User: The target is the ribonuclease P protein component from Flavobacteriaceae, and the binder is a nanobody.
Target sequence: MTQDFPKPEKLKSRKLIGQLFAEGKSISRFPLRLVYMPVVLPPGIRFQVGVSASKRNFRKAVSRNRIKRLLREAYRLNKHILEEGHKGGYAFMLLYQHREMPDFEQVNRKMQQLLHLFLEKEAAAAGVKNTTDDV
Starting nanobody: QVQLVESGGGLVQAGGSLRLSCGASGTDDFIPFMGWYRQASGKQRELVASILDDGLTNYADSVKGRFTISRDNAKNTVYLQMNSLKPEDTAVYYCKARVLGRDDSDYYWGQGTQVTVSS

In silico complex, binder last:
Amino acid sequence: MTQDFPKPEKLKSRKLIGQLFAEGKSISRFPLRLVYMPVVLPPGIRFQVGVSASKRNFRKAVSRNRIKRLLREAYRLNKHILEEGHKGGYAFMLLYQHREMPDFEQVNRKMQQLLHLFLEKEAAAAGVKNTTDDV
Amino acid sequence: QVQLVESGGGLVQAGGSLRLSCGASGTDDFIPFMGWYRQASGKQRELVASILDDGLTNYADSVKGRFTISRDNAKNTVYLQMNSLKPEDTAVYYCKARVLGRDDSDYYWGQGTQVTVSS
């Protein structure tokens, strides 16, 4: 089980972030949301992940940076959930969408639920697609 | 209920200018993406310009240097300043927004505004 979050797994491309928000799928476990899309990534990298905190809900940069740290920490500790699932590459944007400052336990628990939901949704989509290909 | 309302279209001579506006109403949710698309008669709808909530812009090559996109996040409004208009810019211009609400998100389109550039 790995708990690192190295540079190659961080989503930095401004172009890819734009495409992700324009066209990506979205799932949620309030107060967390995941926006995601399939992408081609370098060999050995399955996910590129970014984090976002609402400027609308948190005007001070210090508050937004704290939320981003909580999101990154929770992702880092729970990314092993993704090892059991899908083989494809994805871009992820993780968002916090509540007006109240969270604690880590809440973020961590919701991150686990959100990542399991992602696997469930993508497994169902692959199953439905495979079933309909016989037509 | 989210609605996008475009305004500012019309008839203009080549070399002229128009300013399109599009306001998103019916939501207090995060709008990470707003953009302008256009569809000329018999053509597919194409991206003209887009802007993220943090100000990152993207332009089609055909409009770079002539068109400027901007947004006012407090008003949930996106603008397209179109200068040095050409007959080739004649199209229906559509506003698009991505809204990330408490339910799973969706894309919204305006009804479109006609821009006609005469020679």
All the structures and binding outcomes discussed here are computed predictions; none has been measured. The first round is P32W. Counting straight along each chain, P32 sits in CDR1, the first of the nanobody's three binding loops. Is the P32W variant predicted to be a stronger binder?

Reply: No, it's predicted to be a weaker one, so the starting sequence remains the working design. The binder's P32 rests against the target's F21, a helix residue. W32 keeps that contact and adds the target's L95 and Q97, while the binder's D53 gains a hydrogen bond to the backbone of the target's K55. Against that, the binder's F30 loses its place on L95. My inference is that the bulky tryptophan takes over space F30 was using, and that the swap doesn't pay.

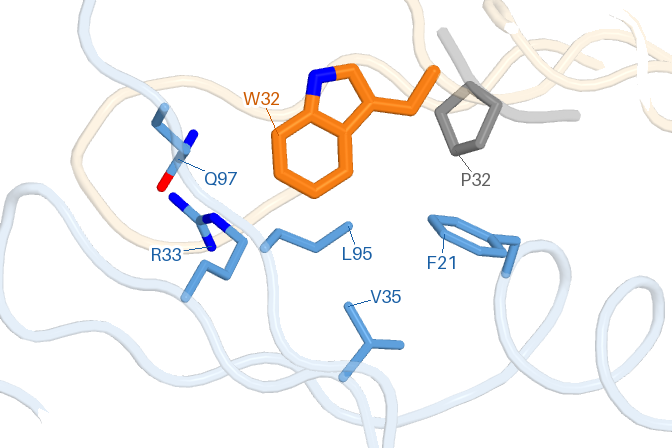
Close-up of P32W, with the old side chain gray, the new one orange, and the target's F21, R33, V35, L95 and Q97 blue. Here and below, any dashes link polar atoms that lie close in one sampled model; the description keeps to bonds found in a majority of the models.

User: The next round puts a smaller side chain at the same place: P32L. Is predicted binding to the target preserved, improved or reduced?

Reply: Reduced, and by a large margin in the prediction, so P32 stays. L32 still packs against the target's F21, and the backbone of the binder's D104 gains a hydrogen bond to the target's R33. Again F30 comes away from the target's L95. Both replacements also give up proline's rigidity, which may matter in this loop. The contacts don't show why leucine should fare so much worse than the starting residue.

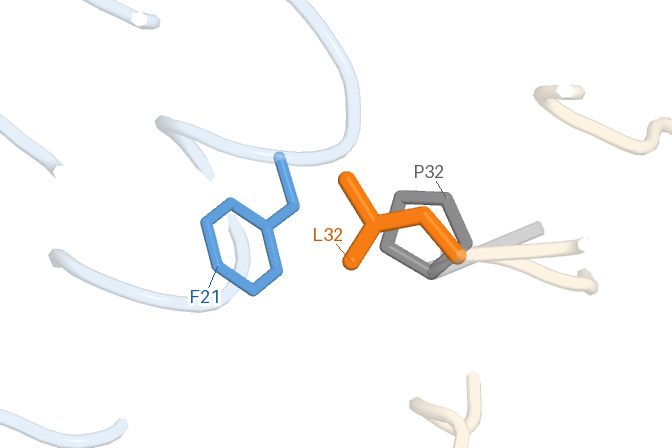
Close-up of P32L, with the target's F21 drawn.

User: Next door in CDR1, the round is F33V. Should it be considered a gain-of-binding variant, going by the prediction?

Reply: No, predicted binding is about neutral, and the replacement isn't carried forward. The binder's F33 packs on the target's F21 and A22; the smaller V33 reaches only A22. The binder's Y107, in CDR3, also loses its packing on the target's E23 and its hydrogen bonds to the backbone of E23 and G24. F30 gains contact with F21, which may offset part of that. Valine is still nonpolar, so it plausibly suits the greasy surface it touches.

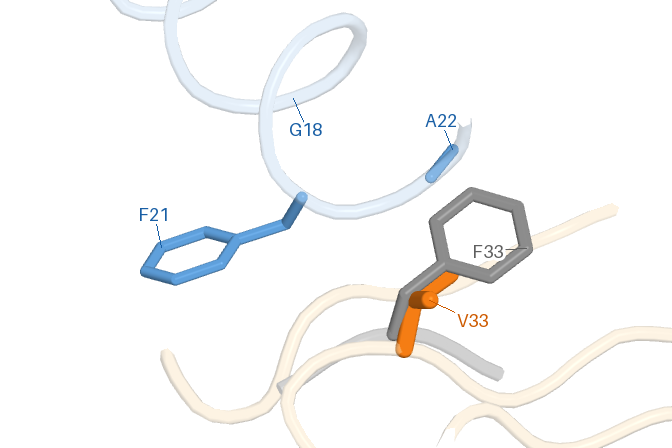
Close-up of F33V, with the target's G18, F21 and A22 drawn.

User: The next round moves to CDR3, the third loop, with R98Y. What does it do to the binder's predicted affinity for the target?

Reply: It lowers it a great deal, according to the prediction, so R98 stays. The side chain of the binder's R98 hydrogen-bonds to the backbone of the target's F21 and G24. Y98 instead packs on the target's F21 and V35 and hydrogen-bonds to S26. Elsewhere, the binder's G101 loses its backbone hydrogen bond to the target's R33, and Y107 loses one to the backbone of E23. New packing by the binder's F30, L52 and L100 doesn't rescue the result. The likely reason is that tyrosine, shorter and uncharged, can't replace arginine's hydrogen bonds here.

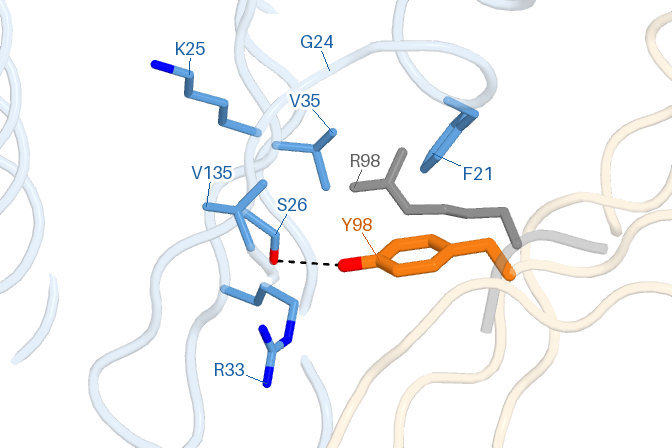
Close-up of R98Y, with the target's F21, G24, K25, S26, R33 and V35 among the residues drawn.

User: Back in CDR1, the round is F33Q, a polar side chain in place of an aromatic one. Keep or toss, on predicted binding?

Reply: Either: predicted binding is about the same, and the working design keeps F33. Q33 still packs on the target's F21 and A22, and its side chain adds hydrogen bonds to the backbone of G18 and A22. Glutamine is probably tolerated because its polar end finds partners while the rest of the side chain keeps the old packing.

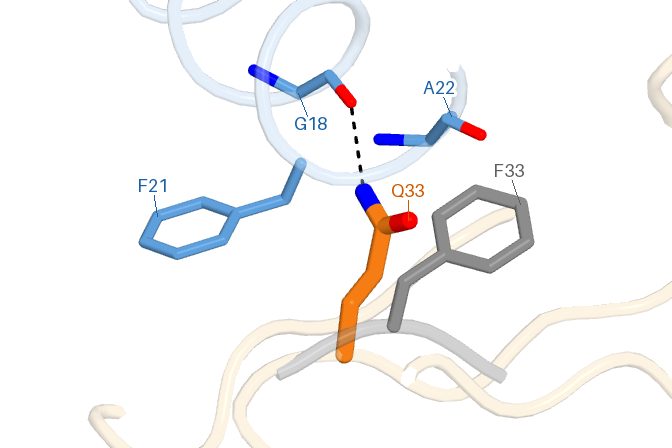
Close-up of F33Q, with the target's G18, F21 and A22 drawn.

User: Position 32 returns with P32M. Is that variant a stronger binder in the prediction?

Reply: No, it's predicted to bind less well, and P32 is retained. M32 packs on the target's F21 and also reaches L95. The binder's F30 leaves L95 and settles on the target's R56 instead. That fits the pattern of W32 and L32: each keeps F21, each displaces F30 from L95, and each is predicted to be worse. Loss of the compact, rigid proline is a reasonable common explanation, though still an inference.

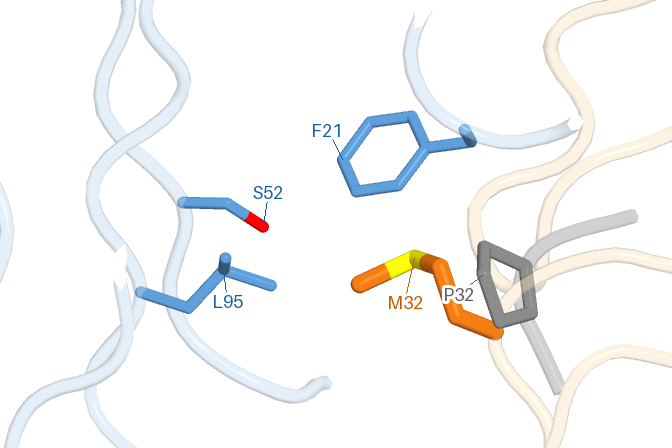
Close-up of P32M, with the target's F21 and L95 among the residues drawn.

User: Now F33N, a shorter relative of the glutamine already discussed. Is predicted binding preserved, improved or reduced?

Reply: Reduced, and heavily, in the prediction; F33 stays. N33 touches the target's F21 but no longer A22, and it shows none of the hydrogen bonds that Q33 makes. The binder's R98 gains one to the backbone of the target's L20, which evidently isn't enough. A plausible reading is that asparagine is polar but too short to find partners here, whereas glutamine reaches them and valine doesn't need them.

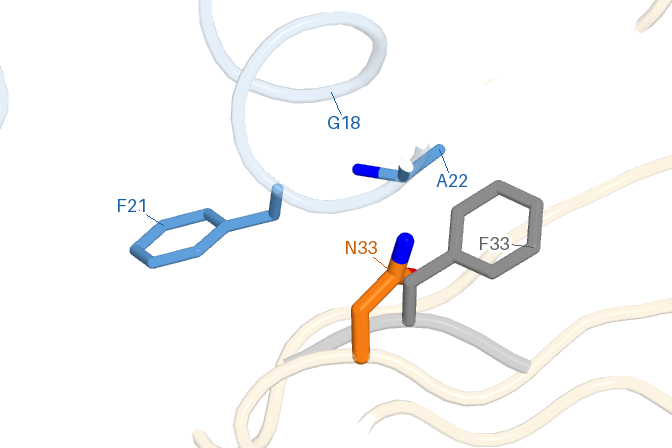
Close-up of F33N, with the target's G18, F21 and A22 drawn.

User: The next round is G101L in CDR3. Should it be considered a gain-of-binding variant by prediction?

Reply: No, it's predicted to lose binding, so G101 remains. The binder's G101 makes a hydrogen bond through its backbone to the target's R33, and L101 makes the same one. The listed contacts therefore don't explain the drop. Glycine has no side chain, so the added bulk or the lost flexibility may be what costs.

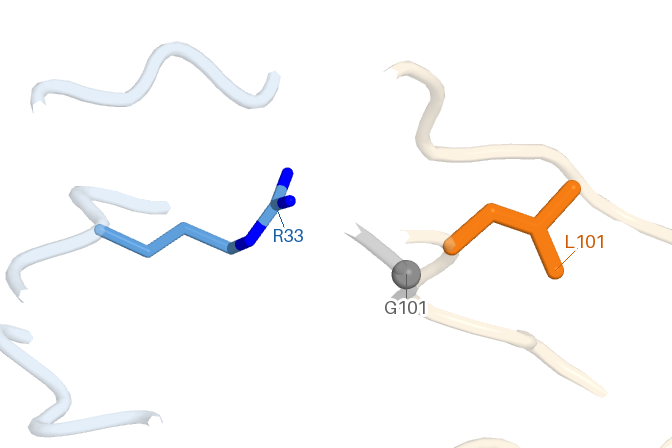
Close-up of G101L, with the target's R33 drawn.

User: At the start of CDR3, the round is K96I. What happens to predicted affinity?

Reply: The prediction lowers it, and K96 stays. The binder's K96 has only a marginal contact with the target's A22, and I96 has no lasting contact at all. The binder's Y107 also stops packing on the target's E23. Isoleucine has neither lysine's charge nor its ability to hydrogen-bond, which may be why it is a poor substitute at this edge.

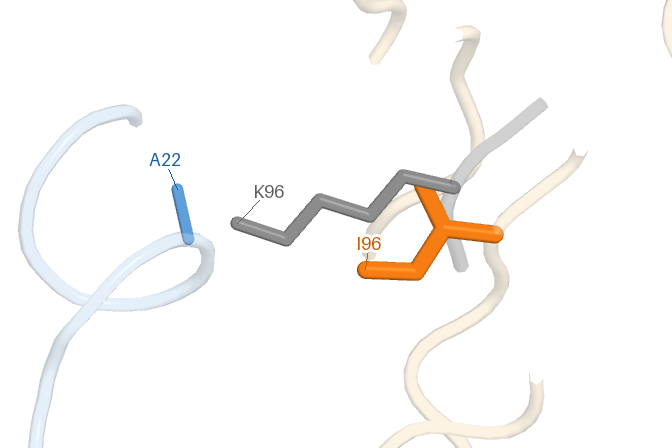
Close-up of K96I, with the target's A22 drawn.

User: Position 101 again, this time with an acid facing a target arginine: G101D. Keep or toss on predicted binding?

Reply: Toss; predicted binding worsens, and G101 is kept. The backbone hydrogen bond to the target's R33 survives, as it does with L101. A negative charge near an arginine might sound helpful, but no new contact from the aspartate side chain appears. The inference from leucine still fits: a side chain of any kind may be unwelcome here.

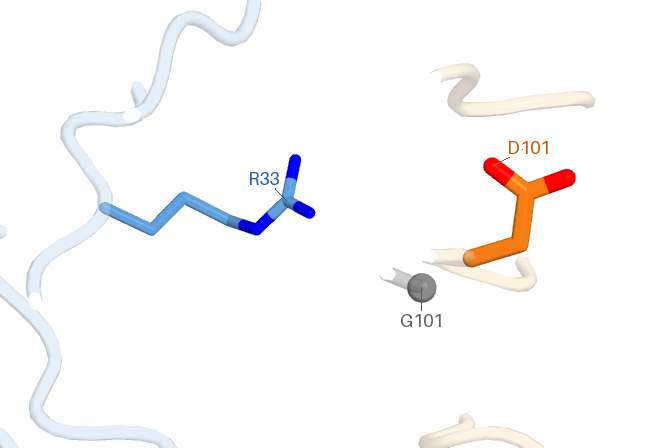
Close-up of G101D, with the target's R33 drawn.

User: The next round goes to CDR2, the second loop, with L52Y. Is this variant predicted to be a stronger binder?

Reply: No, it's predicted to be a much weaker one, so L52 stays. The binder's L52 lightly brushes the target's I17 and G18. For Y52 the model settles on no reliable placement, so there are no new contacts to interpret. Tyrosine's extra size may be hard to accommodate, but that is only a guess.

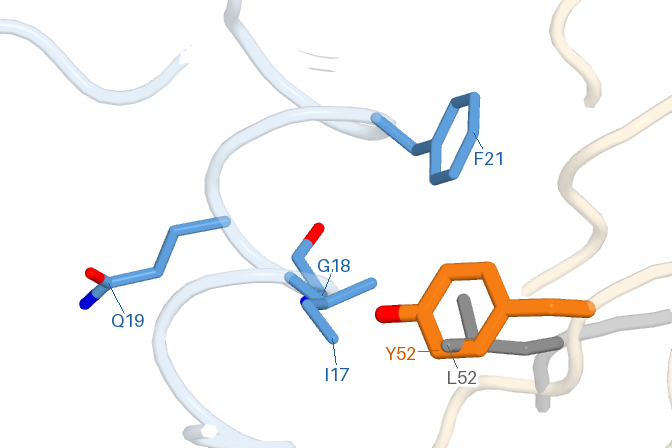
Close-up of L52Y, with the target's I17, G18, Q19 and F21 drawn.

User: In CDR3, L100G strips a side chain away. Is predicted binding preserved, improved or reduced?

Reply: Reduced, by the prediction, and L100 stays in the working design. The binder's L100 packs on the target's R33, while G100 makes only faint contact with R33 and Q97. The binder's F30 gains packing on the target's S54, and D53 gains a hydrogen bond to the backbone of K55, without making up the difference. The simplest inference is that this position needs a side chain to cover the target.

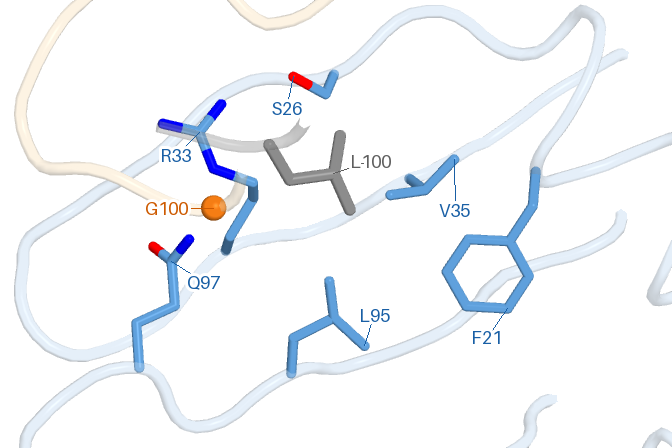
Close-up of L100G, with the target's F21, S26, R33, V35, L95 and Q97 drawn.

User: One position along, the round is G101E, a longer acid than aspartate. Is it a gain-of-binding variant in the prediction?

Reply: No, it too is predicted to lose binding, and G101 stays. E101 keeps the backbone hydrogen bond to the target's R33, and the binder's F30 gains packing on the target's S54. Leucine, aspartate and glutamate differ in size and charge, yet all are predicted to be worse than glycine. That supports the idea that the absence of a side chain matters, even though the contacts don't show how.

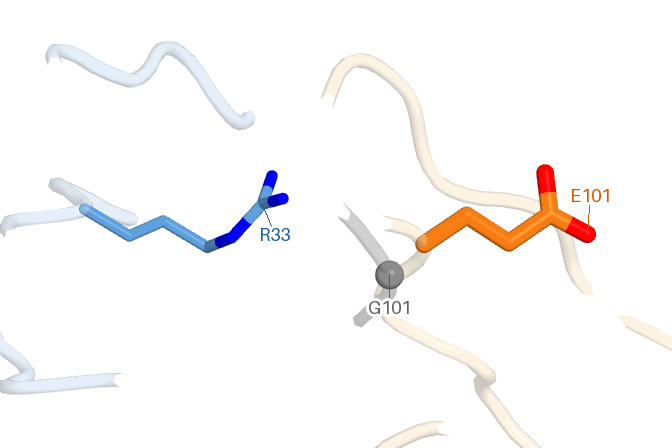
Close-up of G101E, with the target's R33 drawn.

User: Back to CDR2 for L56M, which trades one nonpolar side chain for another. What does it do to predicted affinity?

Reply: It raises it, in the prediction, so M56 is carried forward and becomes part of the working design. The binder's L56 packs on the target's R14; M56 does so too and also reaches I17, on the same helix. The backbone of the binder's D104 gains a hydrogen bond to the target's R33, although that bond also appears with the much weaker P32L. Methionine's longer, flexible, nonpolar side chain probably explains the extra reach.

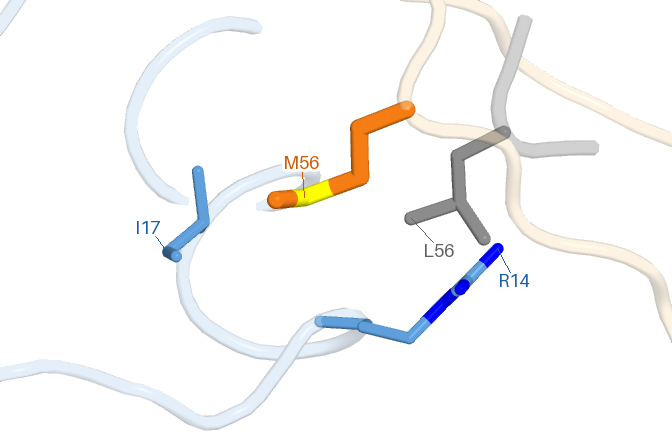
Close-up of L56M, with the target's R14 and I17 drawn.

User: With M56 in place, the next round is D29Y in CDR1. Keep or toss on predicted binding?

Reply: Toss; predicted binding worsens, and the working design keeps D29 alongside M56. The binder's D29 hydrogen-bonds through its backbone to the target's R56, and Y29 holds no lasting contact. The replacement also removes a negative charge near a positively charged arginine, which may contribute.

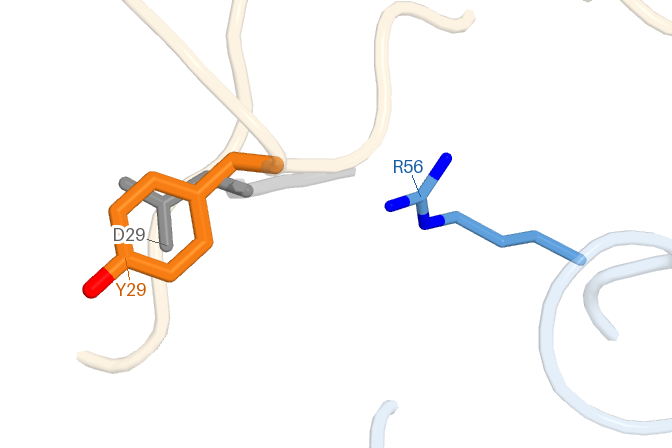
Close-up of D29Y, with the target's R56 drawn.

User: Position 100 comes up again, now on the M56 background: L100F. Is this variant a stronger binder by prediction?

Reply: Yes, it's predicted to be stronger, and F100 joins M56 in the working design. In that design the binder's L100 packs on the target's R33 and makes a backbone hydrogen bond to Q97. F100 gives up that bond but packs on the target's F21, R33 and V35. R98 gains a hydrogen bond to the backbone of the target's L20. There are losses too: F30 leaves the target's L95, and T57 loses a hydrogen bond to R14. The broad, nonpolar aromatic ring likely covers more of the surface than leucine, consistent with glycine doing poorly here.

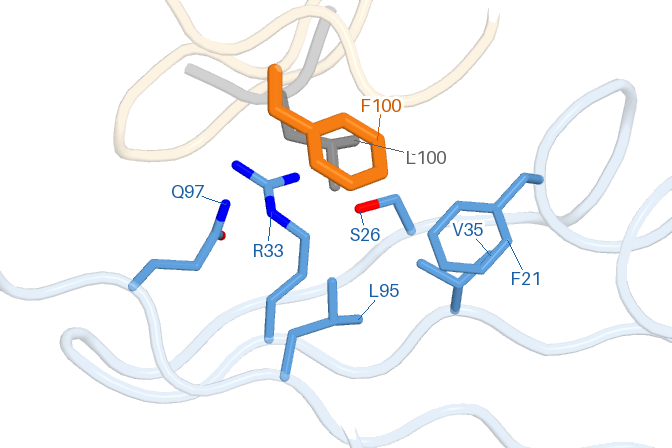
Close-up of L100F, with the target's F21, S26, R33, V35, L95 and Q97 drawn.

User: Which design is the overall best, then?

Reply: The one carrying both L56M and L100F. It is predicted to bind far better than the starting nanobody, and its modelled interface is confident.
Final nanobody: QVQLVESGGGLVQAGGSLRLSCGASGTDDFIPFMGWYRQASGKQRELVASILDDGMTNYADSVKGRFTISRDNAKNTVYLQMNSLKPEDTAVYYCKARVFGRDDSDYYWGQGTQVTVSS

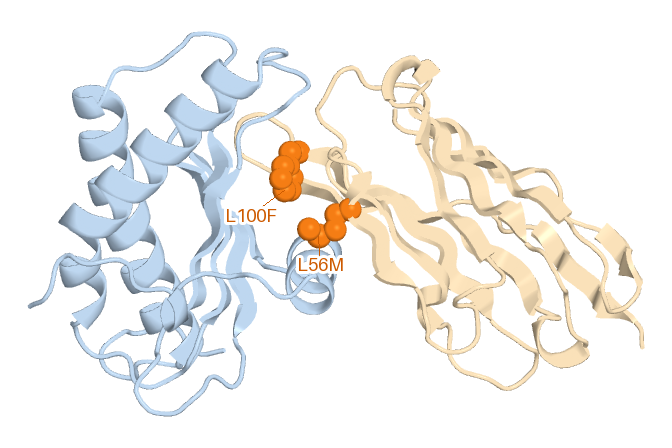
The whole final complex, with the target pale blue, the binder pale orange, and the side chains that differ from the start shown as orange spheres.

User: What does this target want from a binder?

Reply: The predictions favor a CDR3 that grips the end of the target's helix and the strands beside it. At 98 they favor arginine, whose side chain bonds to the backbone of the target's L20, F21 and G24; tyrosine is a poor stand-in. At 100 they favor a large nonpolar side chain, with phenylalanine ahead of leucine and glycine behind, to cover F21, R33 and V35. At 101 they favor glycine, whose backbone bonds to R33; leucine, aspartate and glutamate all do worse. Lysine is preferred to isoleucine at 96. The binder's Y107 packs on A22 and E23 and bonds to their backbone, but no replacement tests it directly.

In CDR2, a long, flexible, nonpolar side chain suits 56, where methionine spans the target's R14 and I17. Leucine at 52 is better left than changed to tyrosine.

In CDR1, proline at 32 outperforms tryptophan, leucine and methionine, even where those add contacts. Position 33 is more forgiving: phenylalanine, valine and glutamine come out about level, but asparagine is best avoided. Aspartate at 29 is preferred to tyrosine, near the target's R56.

One caution applies throughout: a new contact is not a gain in itself. Several replacements add contacts and are still predicted to bind less well. F30's contact with L95 is no sure guide either, since it disappears in the weaker variants at 32 and also in the best design.